The target was a phage-associated protein from Ligilactobacillus salivarius.

Target sequence: MIYIFFYNKETFKYIGADTIADDTQVPANATLVEPVDENGVGLYDPAWNTETQTWTGISESEWLKKHGVVEEPSLEQKLQAKQTVLIAGLAKDVKTLQGAVKTLVMQNAMNAKGDK

Starting nanobody binder, numbered sequentially along the chain: EVQLLESGGGEVQPGGSLRLSCAASGFTSSFFYESWYRQAPGKQREWVSTITLTGRTYYAESVKGRFTISRDNAKNTLYLQMSSLRAEDTAVYYCAKSLFPGGGYYGRRVLYDYWGQGTLVTVKP

Predicted starting complex, target first:
Amino acid sequence: MIYIFFYNKETFKYIGADTIADDTQVPANATLVEPVDENGVGLYDPAWNTETQTWTGISESEWLKKHGVVEEPSLEQKLQAKQTVLIAGLAKDVKTLQGAVKTLVMQNAMNAKGDK
Amino acid sequence: EVQLLESGGGEVQPGGSLRLSCAASGFTSSFFYESWYRQAPGKQREWVSTITLTGRTYYAESVKGRFTISRDNAKNTLYLQMSSLRAEDTAVYYCAKSLFPGGGYYGRRVLYDYWGQGTLVTVKP
């Protein structure tokens, strides 16, 4: 099995990958060339150039400008993560307060024993 | 619409092992990047591991040698085998997947198309 990489027939933009048997004819609008740079790093917004038989990407900054999207956990995951952080912080605060109360209780007990 | 669901989290003793699963449901093409992230209490979300479309694997330095990423394409499921677990591995673990090659190959702020809900791993003190 080998990987093939599809591009849109009209825009030449990368649209997905699949596998085919080693001796199967590569479909139209597909290539065996992986959409990566010379170091194996995936190209942003790759477009197939039929003249050069290569993929051309854009810079990360150009991609961010065009899409304006930052990958984020779901709302539920964000809330769960926030809850976990809040609980840990509250547990730490409770331990601190418990220590302070213990100190005050001991001081008060010592003072009461000294009462005449 | 593609949905990712993590499972396999739980409580474990130090030095123990767990295997996390991330099942993708709905229609899917082959993903270009499949990754695990984690978020511990009071910390930012951190990258753990990535497997690429062609099978290259990458690991954060903190988990190298202890965690193994893999996938089963027939089941459309991503795995993270965790061993020699430590207290600092306690976190909510998320899977993330990208259909497109953009967004880097590891350890960077990455624009993934899909994220799971997370599964909690607790390593007992």

All structures, and every verdict on whether binding rose, fell or held, were computed rather than measured.

## Variant 1: positions 32 and 56

Changing the binder's phenylalanine 32 to alanine and arginine 56 to lysine gave a large predicted loss. In CDR1, Phe32 had rested against target Glu34, Pro35 and Val36, while Arg56 in CDR2 only grazed the surface. The variant could not be placed reliably, so the missing ring was just a plausible cause. The starting design remained the reference, the best design so far.

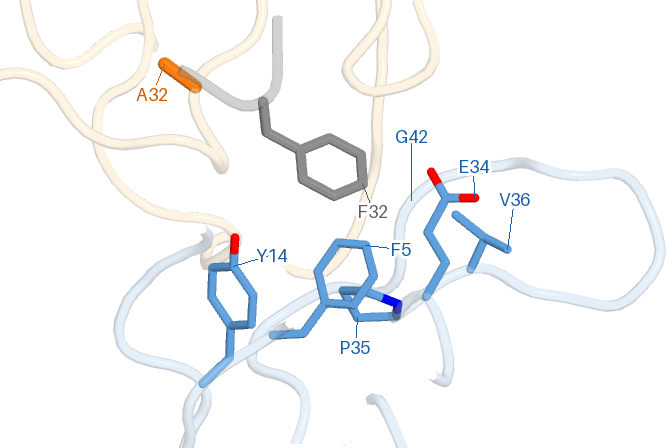
Phenylalanine 32 to alanine, overlaid on the earlier pose, with the old side chain gray, the new one orange and target residues, including Glu34, Pro35 and Val36, blue. Here and below, any dashes link polar atoms that lie close in one sampled model; the description keeps to bonds found in a majority of the models.

## Variant 2: positions 30 and 100

With serine 30 to methionine and phenylalanine 100 to isoleucine, the modelled interaction got stronger. In CDR1, Ser30 had only brushed target Ala17 and Asp18, whereas methionine settled against both and reached target Tyr3. In CDR3, Ile100 gave up most of the contact with target Tyr14, so the longer, nonpolar side chain at 30 seemed the likelier benefit. This variant became the reference.

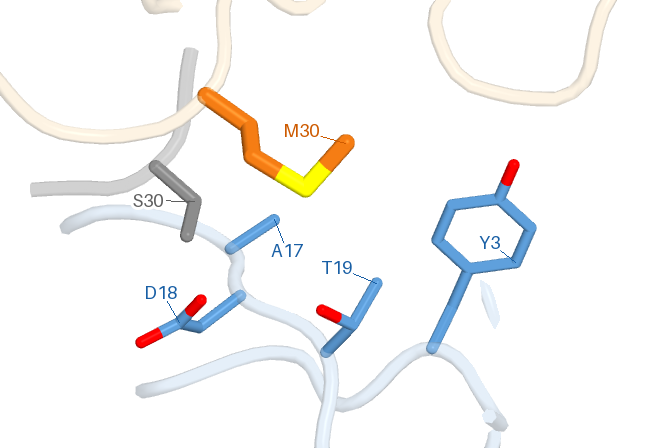
Serine 30 to methionine beside target Tyr3, Ala17 and Asp18.

## Variant 3: positions 32, 33, 104 and 107

Phenylalanine 32 to glutamine, tyrosine 33 to threonine, glycine 104 to tyrosine and glycine 107 to asparagine were together far inferior by the score. They removed two CDR1 aromatics, including Tyr33, which had hydrogen-bonded to the backbone of target Gly42. The two CDR3 glycines had made little or no contact. Without a dependable pose, the cause stayed uncertain.

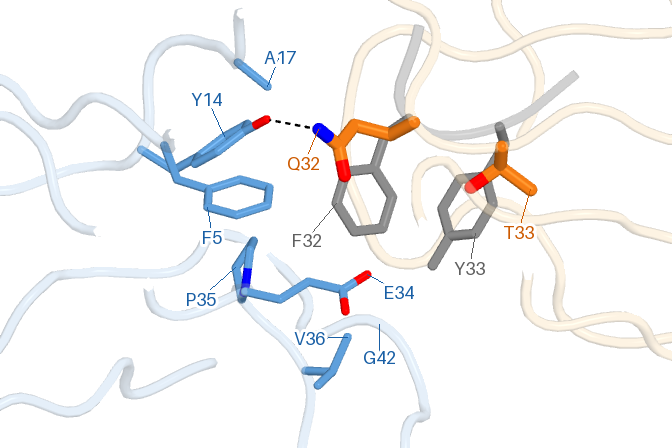
Phenylalanine 32 to glutamine and tyrosine 33 to threonine, with target Glu34, Pro35 and Gly42.

## Variant 4: positions 30, 100, 109 and 110

Methionine 30 to leucine, isoleucine 100 to phenylalanine, arginine 109 to glutamate and valine 110 to isoleucine produced a predicted gain. Binder Leu30 kept methionine's contacts and added a backbone hydrogen bond with target Ala17. In CDR3, the restored Phe100 lay against target Tyr14 and Ile15, and the larger Ile110 reached target Trp63 and His67, although position 109 let go of target Glu71.

The pose shifted, trading a backbone bond between binder Gly102 and target Leu43 for one between binder Gly103 and target Gly42. Fuller hydrophobic contact may have helped, but no substitution was tested alone. All four were carried forward.

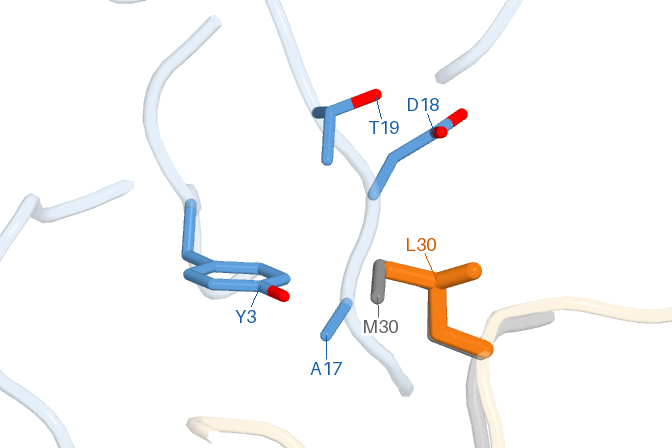
Methionine 30 to leucine near target Tyr3, Ala17 and Asp18, with the old binder overlaid on the new pose.

## Variant 5: positions 30, 32, 54 and 110

Leucine 30 to isoleucine, phenylalanine 32 to tyrosine, threonine 54 to tyrosine and isoleucine 110 to aspartate made the modelled interaction much weaker. Binder Ile30 lost the backbone bond to target Ala17, and the hydrogen bond to target Glu34 passed from binder position 54 to 32. Binder Asp110 scarcely reached target Trp63, whose broad ring probably suited a short, charged neighbor poorly.

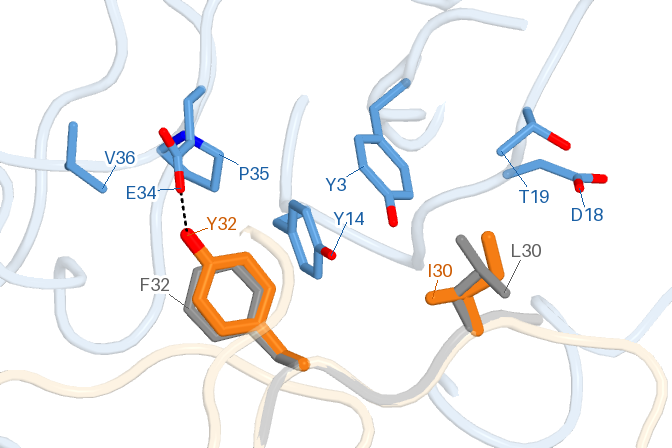
Leucine 30 to isoleucine and phenylalanine 32 to tyrosine near target Tyr3, Glu34 and Pro35, with the old binder overlaid on the new pose.

## Variant 6: positions 30 and 109

Leucine 30 to serine with glutamate 109 to aspartate brought a predicted loss. The small serine only skimmed target Tyr3, Ala17 and Asp18 and lacked the backbone bond, while binder Thr54 also came away from target Tyr3. Neither acid at 109 made a lasting contact, which pointed to position 30.

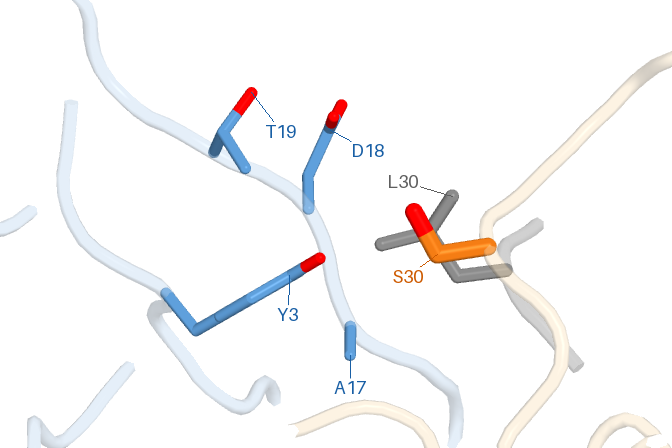
Leucine 30 to serine beside target Tyr3, Ala17 and Asp18.

## Variant 7: positions 32 and 105

Changing phenylalanine 32 to leucine and tyrosine 105 to glutamate was inferior by the score. Binder Leu32 leaned on target Tyr14 instead of Glu34 and Pro35. In CDR3, previously unengaged position 105 now put a negative charge near target Glu60. Either the altered packing or repulsion could have been responsible.

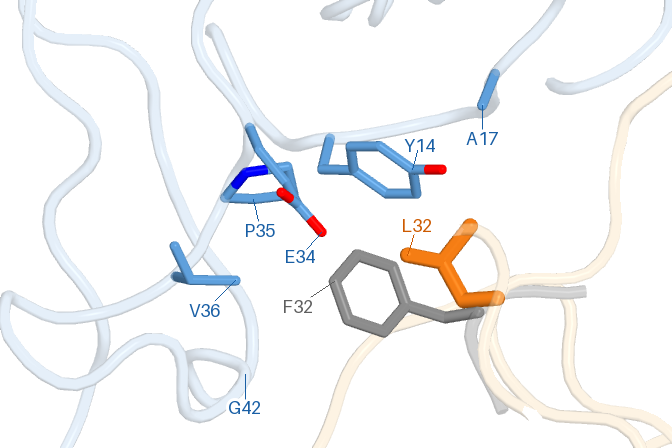
Phenylalanine 32 to leucine among target Tyr14, Glu34 and Pro35.

## Variant 8: positions 30, 58, 109 and 110

Leucine 30 to serine, tyrosine 58 to phenylalanine, glutamate 109 to arginine and isoleucine 110 to valine led to a large predicted loss. In a shifted pose, binder Ser30 had no stable contact, Val110 only grazed target Trp63, and binder Phe58 brushed target Asn39 and Gly40. Binder Arg109 gained a salt bridge with target Glu60, apparently too little to offset the lost packing.

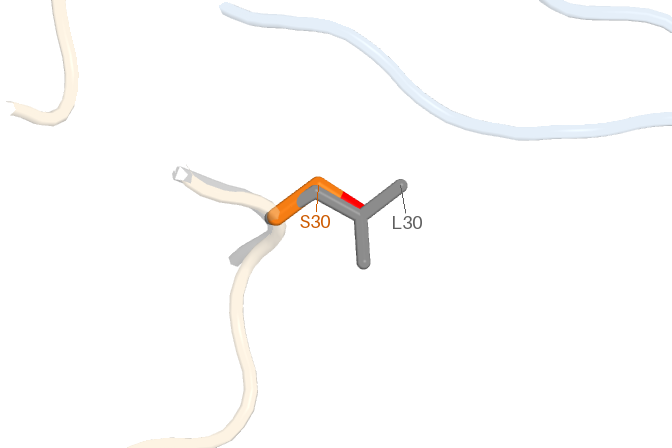
Leucine 30 to serine, with the old binder overlaid on the new pose and no target residue close enough to draw.

## Variant 9: positions 30, 54, 56 and 104

After leucine 30 to threonine, threonine 54 to alanine, arginine 56 to serine and glycine 104 to arginine, the modelled interaction weakened. Binder Thr30 added a hydrogen bond to target Ala17 but left Asp18. In CDR2, Ala54 had no hydroxyl to offer target Glu34, Ser56 made no lasting contact, and Leu53 lost its backbone bond to target Tyr3. Binder position 104 also lost its backbone bond to target Tyr44, perhaps because that geometry favored a flexible glycine.

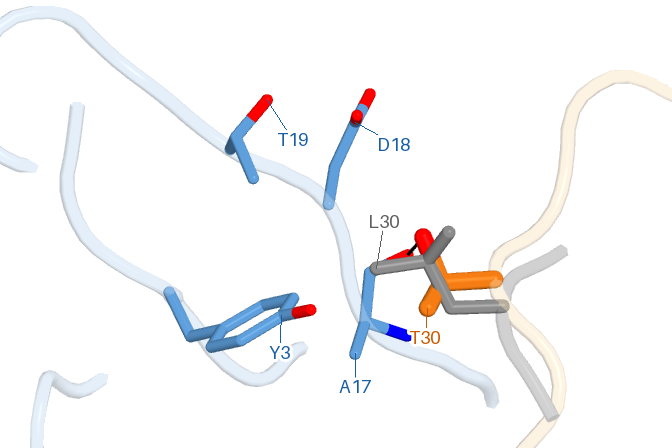
Leucine 30 to threonine beside target Tyr3, Ala17 and Asp18.

## Variant 10: positions 99, 100, 102 and 110

Leucine 99 to aspartate, phenylalanine 100 to arginine, glycine 102 to serine and isoleucine 110 to proline, all in CDR3, proved far inferior by the score. Binder Asp99 and Arg100 formed salt bridges with target Lys78 and Glu72, respectively, and binder Ser102 met target Trp63. However, the phenyl ring against target Tyr14 and Ile15 was gone, and binder Pro110 held no contact. Charge pairs seemed a poor replacement for nonpolar packing.

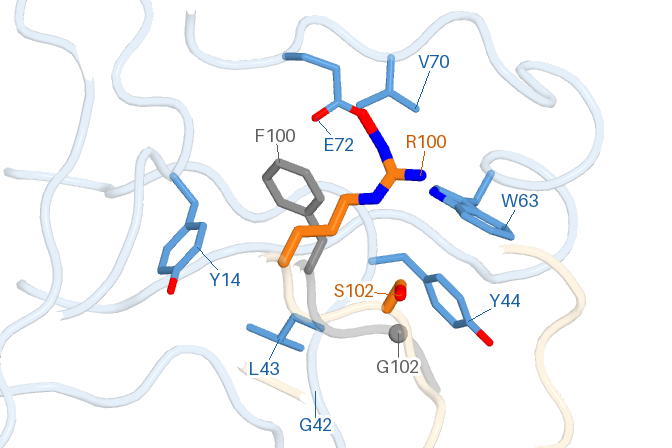
Phenylalanine 100 to arginine and glycine 102 to serine, with target Tyr14, Trp63 and Glu72.

## Variant 11: positions 107 and 109

Glycine 107 to aspartate and glutamate 109 to aspartate strengthened the modelled interaction. The contacts did not explain why. Neither CDR3 position had engaged the target steadily, position 109 still did not, and Asp107 now sat near the like charge of target Glu60. This variant replaced variant 4 as the reference.

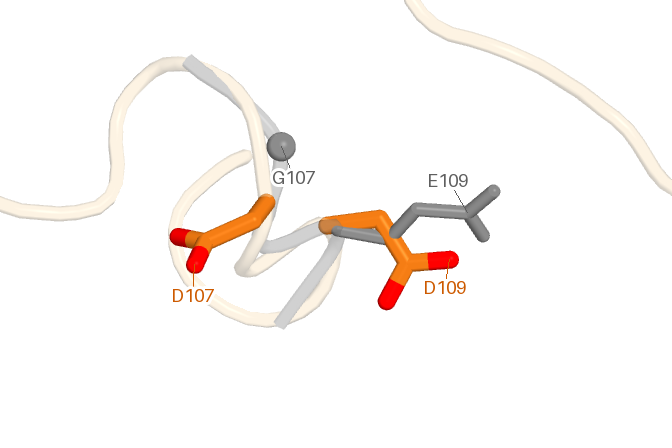
Glycine 107 to aspartate and glutamate 109 to aspartate, with no target residue close enough to draw.

## Variant 12: positions 53 and 101

Leucine 53 to valine plus proline 101 to glutamine caused a steep predicted loss. The binder's shorter Val53 kept target Phe5 but lost both packing and the backbone bond with target Tyr3. Binder Pro101 had nestled among target Tyr14, Gly42, Leu43 and Pro46, whereas glutamine hydrogen-bonded to target Trp63. Binder Tyr33 and Gly103 lost their bonds to target Gly42, though binder Gly104 gained one. The rigid proline may have been organizing the loop.

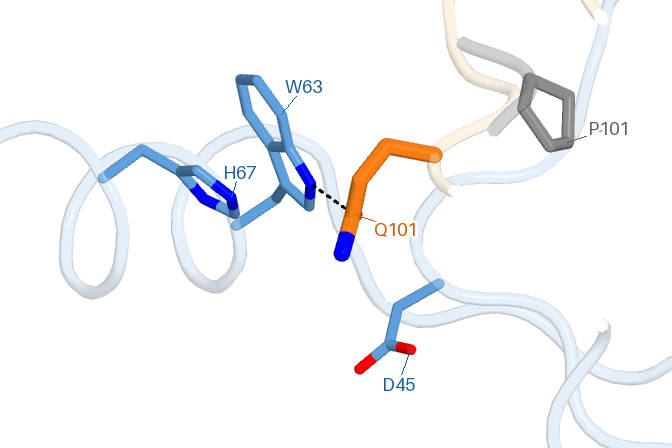
Proline 101 to glutamine near target Asp45, Trp63 and His67, with the old binder overlaid on the new pose.

## Variant 13: positions 54 and 99

With threonine 54 to serine and leucine 99 to glutamate, the modelled interaction became much weaker. Despite keeping a hydroxyl, binder Ser54 lost the hydrogen bond to target Glu34 and the contact with target Tyr3, suggesting that threonine's methyl group helped seat it. Binder position 99 only brushed target Tyr14 either way, but the new charge may also have had a cost.

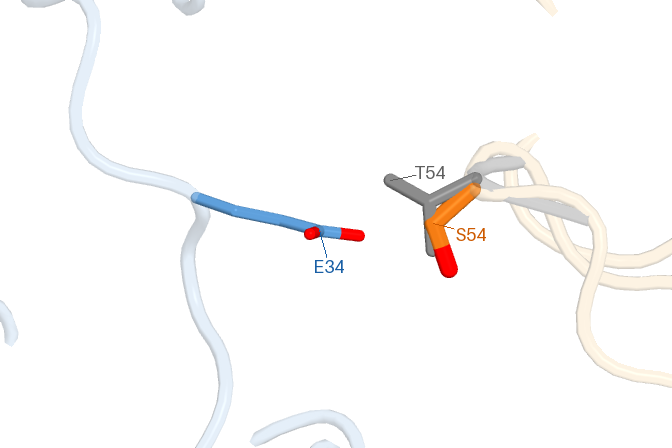
Threonine 54 to serine beside target Glu34, with the old binder overlaid on the new pose.

## Variant 14: positions 100 and 111

Phenylalanine 100 to glycine and leucine 111 to threonine left the design far inferior by the score. CDR3 lost its packing against target Tyr14 and Ile15 at the first position and target Trp63 at the second, as expected from removing nonpolar bulk. Hydrogen bonds to target Glu34 and Tyr44 disappeared too.

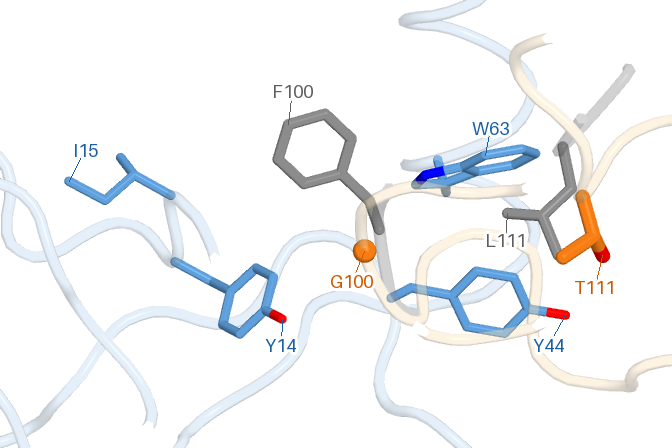
Phenylalanine 100 to glycine and leucine 111 to threonine, with target Tyr14, Ile15 and Trp63.

## Variant 15: positions 58 and 111

Tyrosine 58 to leucine and leucine 111 to arginine resulted in a large predicted loss. Binder position 58 gave up only a faint contact with target Gly40, while the charged Arg111 hardly met target Trp63, where leucine had packed. The pose moved, and binder Gly104 lost its bond to target Tyr44 as binder Gly102 regained one with target Leu43. Position 111 looked the likelier cause.

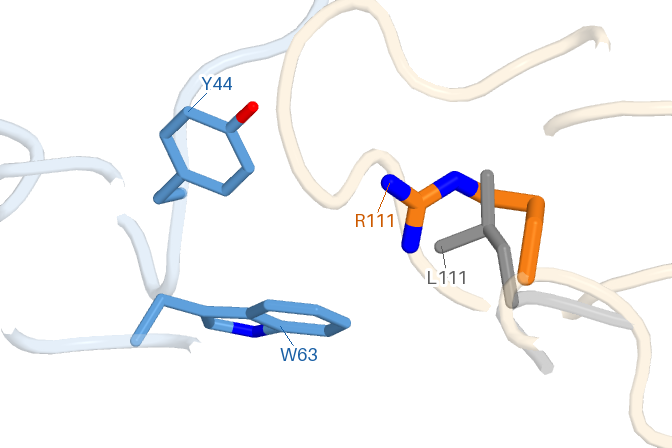
Leucine 111 to arginine near target Tyr44 and Trp63, with the old binder overlaid on the new pose.

## Variant 16: positions 32, 56, 108 and 111

Phenylalanine 32 to tryptophan, arginine 56 to glutamine, arginine 108 to lysine and leucine 111 to isoleucine greatly weakened the modelled interaction. Binder Arg108 had formed salt bridges with target Glu60 and Glu71, but neither Lys108 nor Gln56 held a contact. Binder Ile111 stayed on target Trp63, joined by binder Tyr105. The bulkier tryptophan at 32 reached target Phe5 and Tyr14, possibly disturbing binder Tyr33 and Thr54, which both lost their hydrogen bonds.

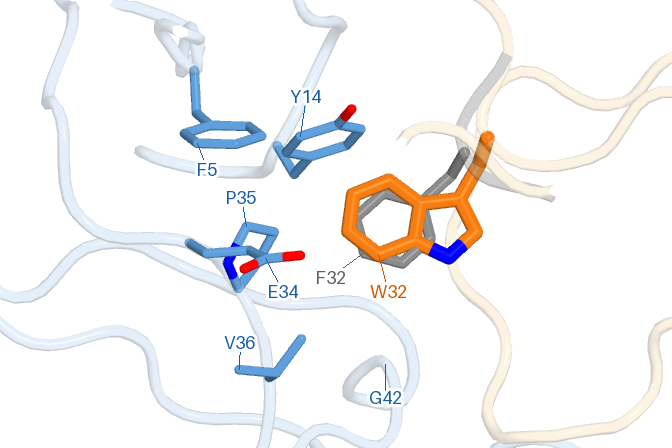
Phenylalanine 32 to tryptophan among target Phe5, Tyr14, Pro35 and Val36.

## What the predictions favored

Variant 11 was the best design, far superior to the start by the score. Its net substitutions were serine 30 to leucine, glycine 107 to aspartate, arginine 109 to aspartate and valine 110 to isoleucine.

Final sequence: EVQLLESGGGEVQPGGSLRLSCAASGFTSLFFYESWYRQAPGKQREWVSTITLTGRTYYAESVKGRFTISRDNAKNTLYLQMSSLRAEDTAVYYCAKSLFPGGGYYDRDILYDYWGQGTLVTVKP

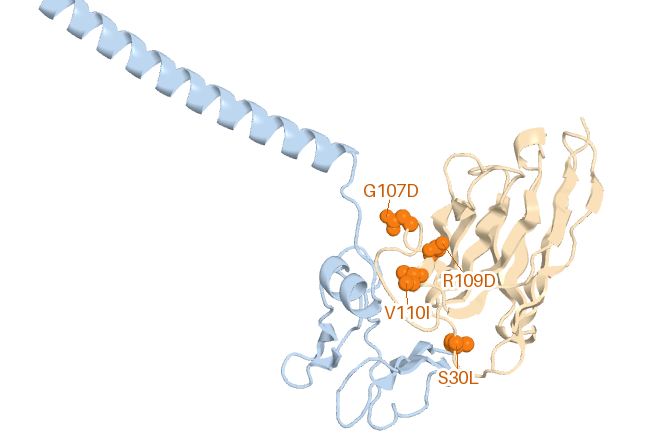
The final complex, with the target pale blue, the binder pale orange and side chains that differ from the start as orange spheres.

Because substitutions always came in groups, single-position preferences remained inferences. The predictions favored well-fitted nonpolar side chains on the binder: Leu30 and Leu53 around target Tyr3, Phe32 against target Pro35, Phe100 and Pro101 at target Tyr14, and Ile110 and Leu111 on target Trp63.

They also favored keeping hydrogen bonds from binder Tyr33 and Gly103 to target Gly42, binder Thr54 to target Glu34, and binder Gly104 to target Tyr44, along with the salt bridges of binder Arg108. The aspartate pair at binder positions 107 and 109 was preferred for no evident reason. The changes to avoid, by these predictions, were shrinking the nonpolar anchors, making them polar or charged, and resizing the binder's Phe32 or Thr54, even when new contacts appeared in return.